# Side-chain replacements in a nanobody against a BrnT family toxin

A helix-borne lysine, with a charged tip on a long hydrocarbon stem, is the most distinctive residue of this site on a BrnT family toxin from Desulfoluna. Leucine and isoleucine lie close by, and the site extends onto the toxin's strands. All structures and binding effects here were computed rather than measured.

Target: MEIIWDPDKAALNMIKHGVRFSDAEAALWDALALTLEEQVHAGEKRHVTLGMSMTGFLVVVVYVYRGECIRIISARKATKRERKSYGKGI

Starting nanobody: QVQLVESGGGVVQAGGSLRLSCAASGSVSSDDLMAWYRQAPGNVRRLVAAIDVGNGRTNYEDSVRGRFTISRDNAENTVSLQMNSLKPEDTAIYYCNVQRYRNNIVLTDESWGQGTQVTVSS

The two are predicted to dock like this:
Amino acid sequence: MEIIWDPDKAALNMIKHGVRFSDAEAALWDALALTLEEQVHAGEKRHVTLGMSMTGFLVVVVYVYRGECIRIISARKATKRERKSYGKGI
Amino acid sequence: QVQLVESGGGVVQAGGSLRLSCAASGSVSSDDLMAWYRQAPGNVRRLVAAIDVGNGRTNYEDSVRGRFTISRDNAENTVSLQMNSLKPEDTAIYYCNVQRYRNNIVLTDESWGQGTQVTVSS
């Protein structure tokens, strides 16, 4: 499974949220990650995962499946409430 | 739904200036980003500059930094790109874009203009 993204979307995400996609992708490999919700938007299923970033903060990553790849579409820092949920598995 | 109309493109000599404008019909939220992209012949469309509607933070692609300025006119619901010190490499179709957000979650329904041609002759 390969993780990919659009470089321009990564640049926009950095402006909006201050999170690099290269840092956030670690959350998709995090064994303690939580699935927060799944959405369907414009006919495409979006997945939302709370997990640990490469540099050690919690992120919420939105992604889609594209064939054998995962495409990251946004990443933001977890809220205080989300951080409390992470260690408890809820 | 936001409709975007670009204007201000044209032909200019290298070293010259142009100002592109993008008029938005409909609501642009303080959570959104507005951006200019460009597409040169044979290439994919790439980000040139972006502005956060709510806080005014900007970002520029390295090759245009210091030459181009993105700005928003809240009175006319427009975003502009002032392009100075133009080079032949800046020749492209320029597109206006709105990236929508709700509660800091990106929405997939972004809006694109039809594009305006900029041609820089040497």
């Amino acid at each position: 499974m390969e993780i990919i993204w659009d470089p321009d979307k990564a640049a926009l995400n950095m402006i909006k949220h201050g999170v690099r996609f290269s840092d956030a992708e670690a959350a998709l490999w995090d064994a303690l990650a939580l699935t927060l919700e799944e959405q369907v938007h414009a006919g495409e299923k979006r997945h939302v995962t709370l997990g640990m970033s490469m540099t050690g903060f919690l992120v919420v990553v939105v992604y889609v499946y594209r064939g054998e790849c995962i495409r990251i579409i946004s990443a933001r820092k977890a809220t205080k409430r989300e951080r409390k949920s992470y260690g408890k598995g809820i | 739904q936001v409709q975007l109309v670009e204007s201000g493109g044209g032909v200019v000599q290298a070293g010259g200036s142009l100002r592109l404008s993008c008029a938005a019909s409909g609501s642009v939220s303080s959570d959104d980003l507005m951006a200019w992209y460009r597409q040169a012949p044979g290439n994919v469309r790439r980000l040139v500059a972006a502005i956060d509607v709510g806080n005014g933070r900007t970002n520029y692609e390295d090759s245009v930094r210091g030459r181009f300025t993105i700005s928003r006119d809240n009175a006319e619901n427009t975003v502009s790109l002032q392009m100075n010190s133009l080079k032949p490499e800046d020749t492209a179709i320029y597109y206006c874009n709105v990236q929508r957000y709700r509660n800091n979650i990106v929405l997939t329904d972004e809006s694109w203009g039809q594009g305006t041609q900029v041609t820089v002759s040497s």

Numbering is sequential along each chain, with no antibody scheme applied. Each trial made a replacement in the nanobody and was compared with the parent sequence, meaning the best design up to that point.

## 1. L33H

With the parent sequence as the baseline, L33H lowered predicted affinity and was dropped. In CDR1, L33 had packed against target L12 and K16. The histidine variant had no reliable pose, but a polar ring plausibly suited those hydrocarbon surfaces less well.

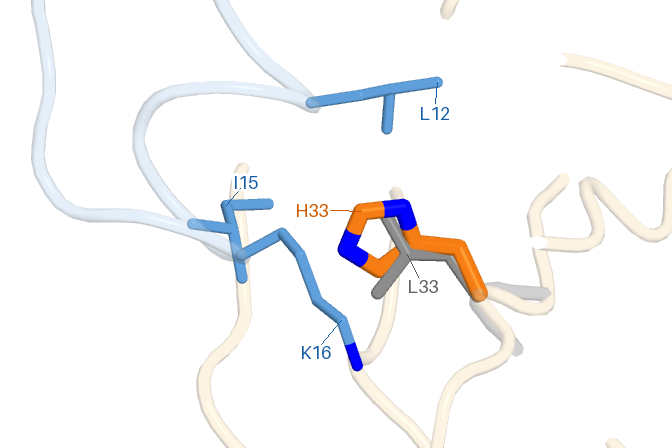
L33H is shown near target L12, I15 and K16, with the old side chain gray, the new one orange and target residues blue. Here and below, any dashes link polar atoms that lie close in one sampled model; a bond that most other predictions lack is treated as absent in the text.

## 2. N104G

Variant N104G came out as roughly affinity-preserving in the prediction and was not kept. Glycine retained this CDR3 position's backbone hydrogen bond to target H17 but lost the packing against it. Binder D52 gained a salt bridge to target K16, which may have compensated.

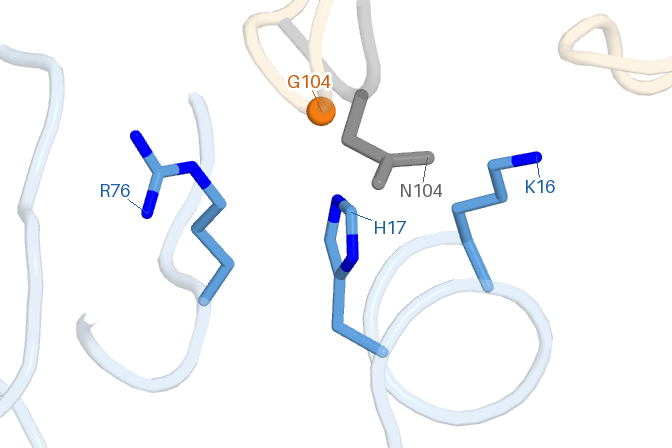
N104G is shown with target K16, H17 and R76.

## 3. L33R

The sequence containing L33R was predicted to bind much more loosely and was discarded. No dependable pose emerged. Where leucine had rested on target L12 and K16, arginine probably brought an unwelcome positive charge close to the lysine.

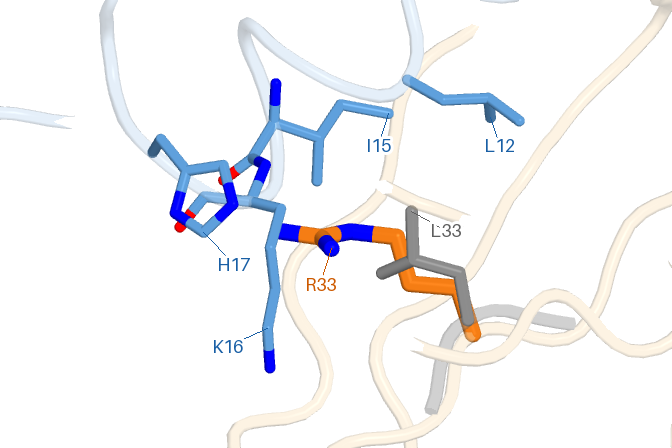
L33R is overlaid on the earlier design's pose, with target L12, I15, K16 and H17.

## 4. Y101W

Relative to the parent sequence, Y101W lowered computed affinity, so tyrosine stayed. This CDR3 residue had packed against target K16. Tryptophan's larger ring may have fitted poorly, although its pose was too uncertain to tell.

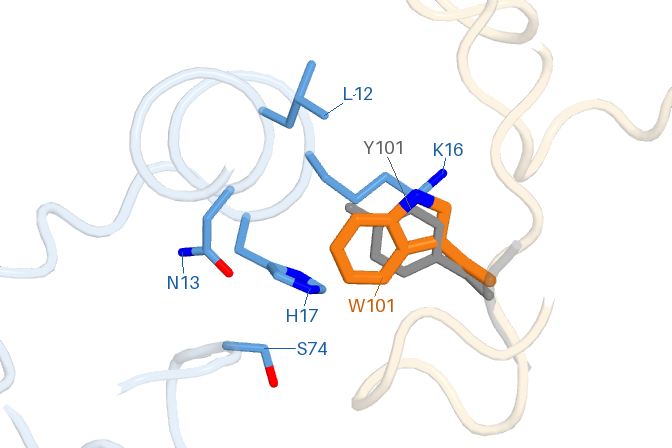
Y101W is shown with target L12, N13, K16, H17 and S74.

## 5. L107P

Variant L107P was predicted to enhance affinity and became the parent sequence. In CDR3, leucine had only grazed target R46. Proline made a backbone hydrogen bond to R46 and packed against I73 and S74 on the target's strands, perhaps because its ring held the loop in a suitable shape.

Other contacts shifted too. Binder D52 gained a salt bridge and N104 a hydrogen bond to target K16, while binder Q99 packed on target L12. Binder L33, N104 and V106 lost their packing on target K16, H17 and S74, respectively.

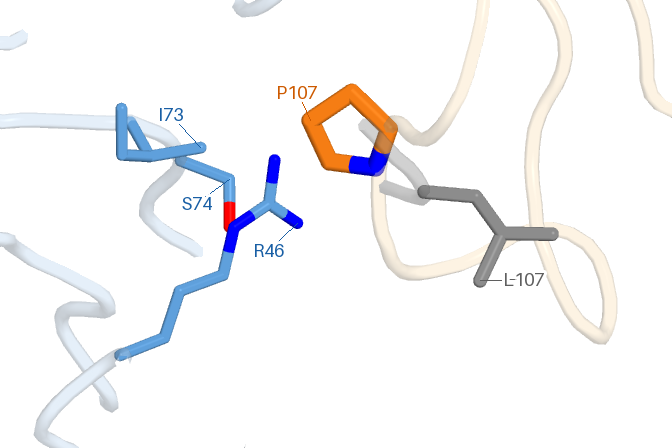
L107P is shown with target R46, I73 and S74.

## 6. V106I

The sequence containing V106I bound far more loosely in the model and was set aside. The CDR3 valine had made only glancing contact with target Q39 and R46, and the variant could not be placed reliably. These contacts do not explain so large a penalty for one extra carbon.

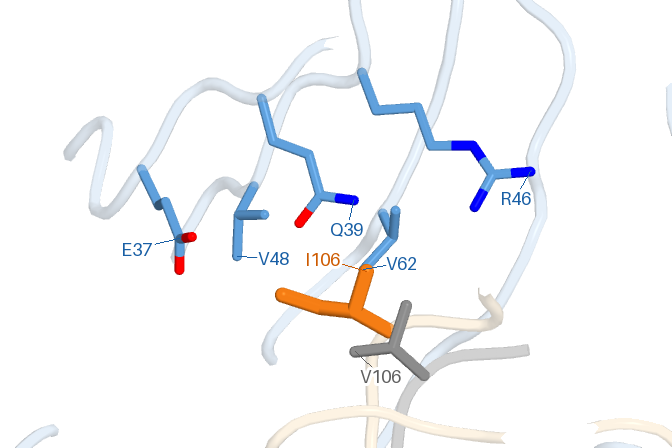
V106I is shown with target E37, Q39, R46, V48 and V62.

## 7. L33I

Against the parent sequence, L33I raised predicted affinity and was carried forward. Leucine had by now packed only on target L12, whereas isoleucine reached L12, I15 and K16. Binder D52 also gained packing on I15. Branching closer to the backbone apparently matched this helix face better while keeping the position hydrophobic.

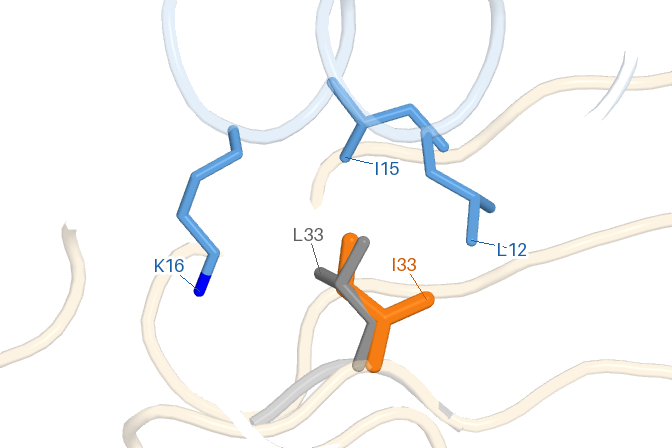
L33I is shown with target L12, I15 and K16.

## 8. Y101L

Variant Y101L was computed to be strongly affinity-lowering and was rejected. Tyrosine had lain against target K16, and leucine gave no trustworthy pose. Since tryptophan had also fallen short, the position seemed to need tyrosine's particular shape or hydroxyl, beyond simple hydrophobicity.

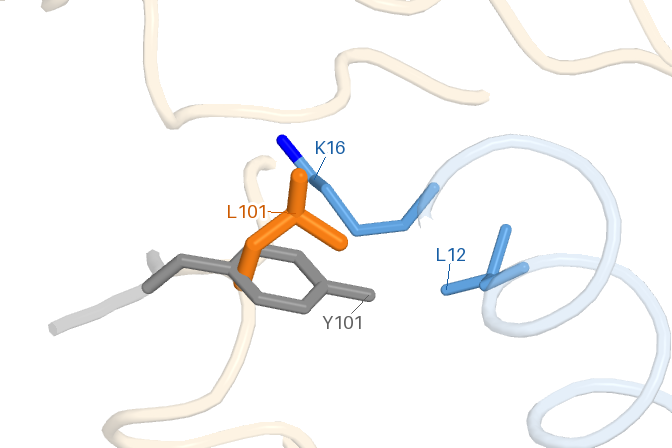
Y101L is overlaid on the earlier design's pose, with target L12 and K16.

## 9. I105D

The sequence containing I105D was predicted to bind more tightly and became the parent sequence. This CDR3 position kept its backbone hydrogen bond to target H17, and aspartate added a salt bridge to target R76. That charge pairing, impossible for isoleucine, was the likely source of the gain.

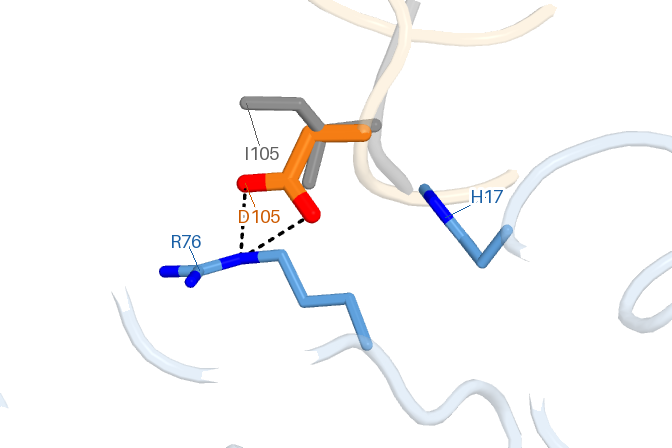
I105D is shown with target H17 and R76.

## 10. T108I

T108I kept computed affinity near the parent sequence's baseline and was not adopted. Both side chains packed against target H41 from CDR3, and the variant added a backbone hydrogen bond to it. The extra bond brought no clear benefit.

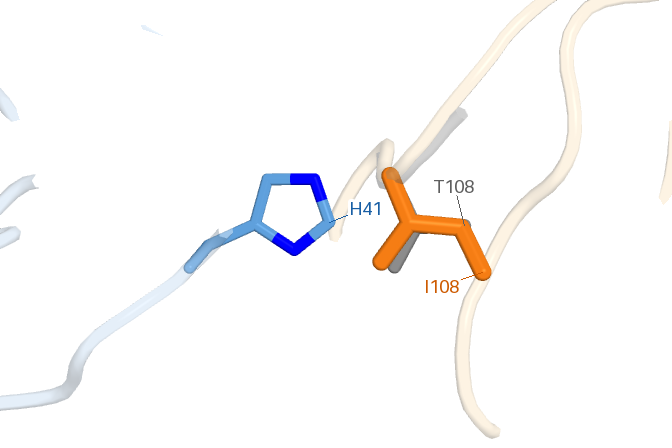
T108I is shown with target H41.

## 11. I33G

Variant I33G was predicted to be sharply affinity-lowering, so isoleucine remained. Glycine had no side chain to cover target L12, I15 and K16, and no convincing pose was found. Lost packing, perhaps with added loop flexibility, was the likely cause.

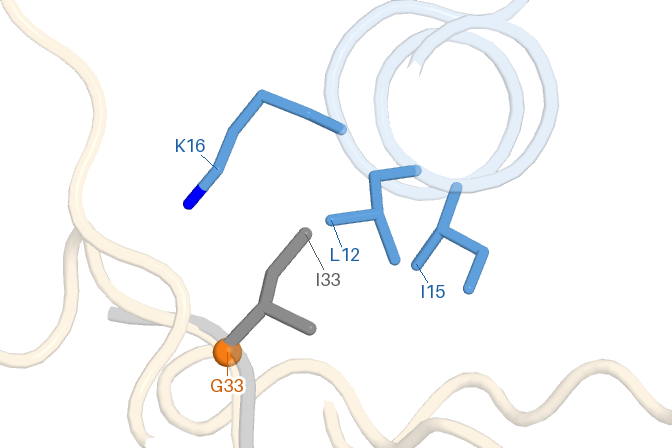
I33G is overlaid on the earlier design's pose, with target L12, I15 and K16.

## 12. D31F

The sequence containing D31F bound much more loosely in the model and was dropped. In CDR1, aspartate had made a backbone hydrogen bond to target K16, but phenylalanine held no lasting contact. Binder I33 lost its packing on K16, and binder Q99 lost both its hydrogen bond to target K9 and its packing on L12.

Binder D32 gained a salt bridge to K16, while binder D105 and V106 packed on target R76 and V62, respectively. These gains apparently could not offset the disturbed grip on the helix.

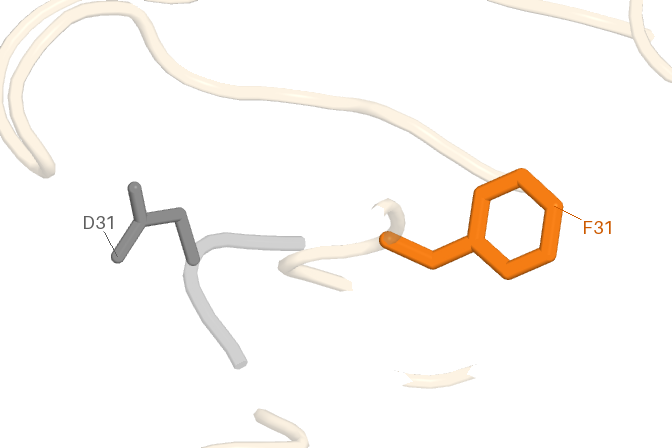
D31F is shown with the old binder overlaid on the new pose and no target residue near enough to draw.

## 13. R57K

Compared with the parent sequence, R57K left predicted affinity about level and was not retained. The CDR2 arginine had packed on target I15 and hydrogen-bonded to its backbone, whereas lysine merely brushed it. Those contacts therefore seemed to contribute little.

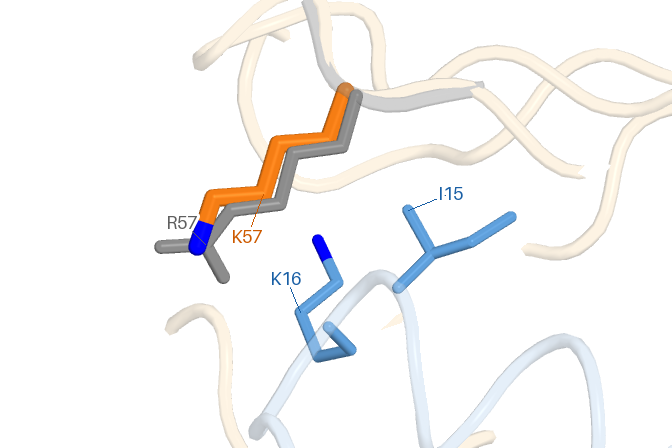
R57K is shown with target I15 and K16.

## 14. D105Y

Variant D105Y came out as affinity-lowering in the prediction, so aspartate stayed. Tyrosine kept the backbone hydrogen bond to target H17 and packed against it, but gave up the salt bridge to target R76. Binder N104 also lost its hydrogen bond and packing with target K16. As with isoleucine earlier, uncharged bulk seemed a poor substitute for an acid.

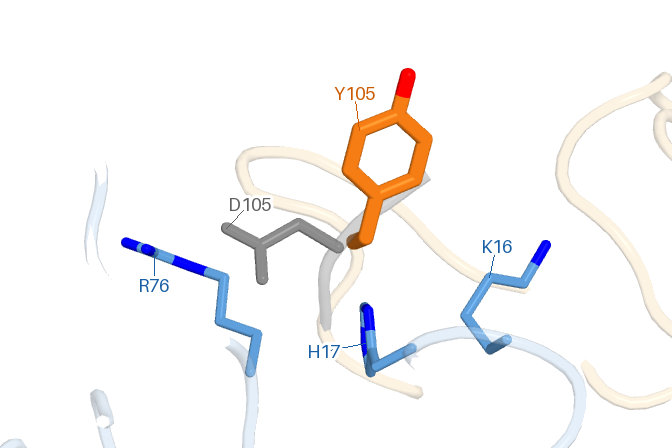
D105Y is shown with target K16, H17 and R76.

## 15. N59I

The sequence containing N59I was predicted to bind about as tightly as before and was not taken forward. In CDR2, isoleucine packed on target A11 and I15, which asparagine had only skimmed. The contacts do not explain why this added hydrophobic packing went unrewarded.

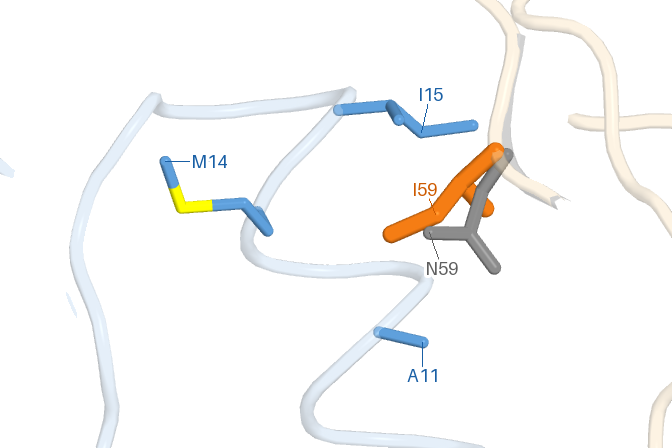
N59I is shown with target A11, M14 and I15.

## 16. D52Y

With the parent sequence as the baseline, D52Y reduced modelled affinity and was discarded. This CDR2 position traded its salt bridge to target K16 for packing on I15 and K16, while binder I33 and N104 stopped packing on the lysine. The ring probably disturbed its neighbours as well as removing a useful charge.

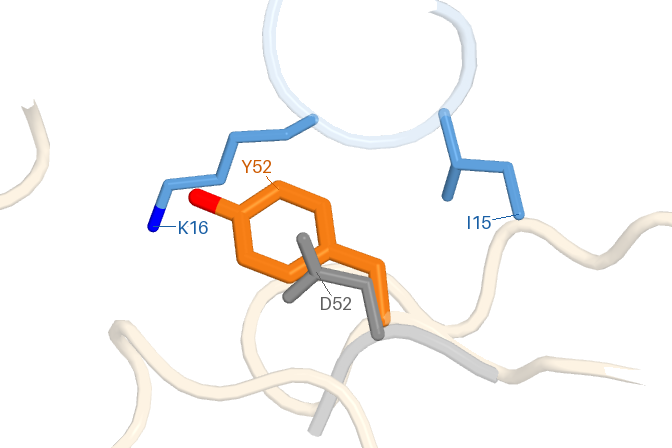
D52Y is shown with target I15 and K16.

## 17. S30I

Variant S30I was computed to be roughly affinity-preserving and was not kept. Both residues only grazed target K16, suggesting that this CDR1 position lay at the edge of the interface. Binder N104 lost its packing on K16 without evident cost.

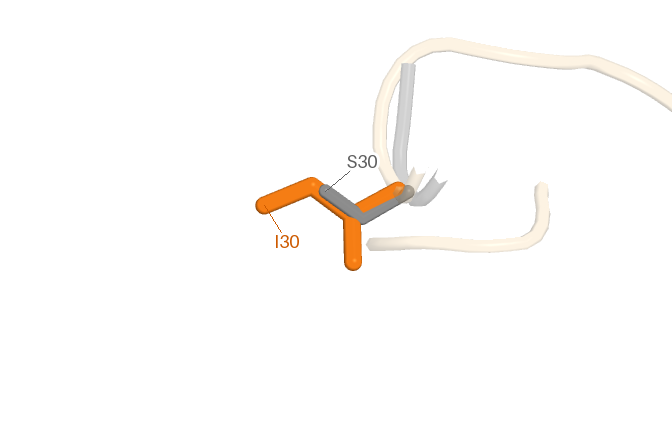
S30I is shown with no target residue near enough to draw.

## The final design and what the target favored

The best design carried L33I, I105D and L107P. It was predicted to bind far better than the starting nanobody, with a confidently modelled interface.

Final nanobody: QVQLVESGGGVVQAGGSLRLSCAASGSVSSDDIMAWYRQAPGNVRRLVAAIDVGNGRTNYEDSVRGRFTISRDNAENTVSLQMNSLKPEDTAIYYCNVQRYRNNDVPTDESWGQGTQVTVSS

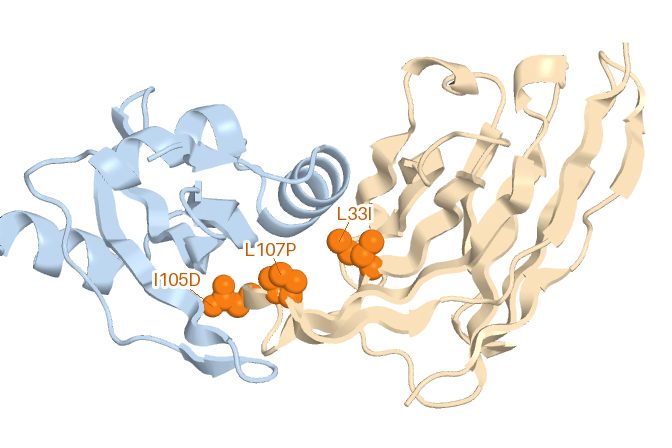
The final complex is shown with the target pale blue, the binder pale orange and the side chains that differ from the start as orange spheres.

The predictions favored surrounding target K16 with both polar and hydrophobic partners. Binder D52 supplied an acid, D31 and N104 hydrogen bonds, and Y101 an aromatic face, while I33 covered the lysine together with target L12 and I15. Toward the strands, they favored an acid at binder 105 for target R76 and proline at 107 against target R46, I73 and S74.

Binder Y37 and L47 on target D8, and Q99 and E110 on target K9, also supported the modelled interface but were never varied. Binder positions 30, 57, 59, 104 and 108 tolerated the replacements tried without clear gain.

The predictions argued against histidine, arginine or glycine at binder 33, tryptophan or leucine at 101, and isoleucine at 106. They also favored keeping the aspartates at 31, 52 and 105 over the aromatic residues tried in their place.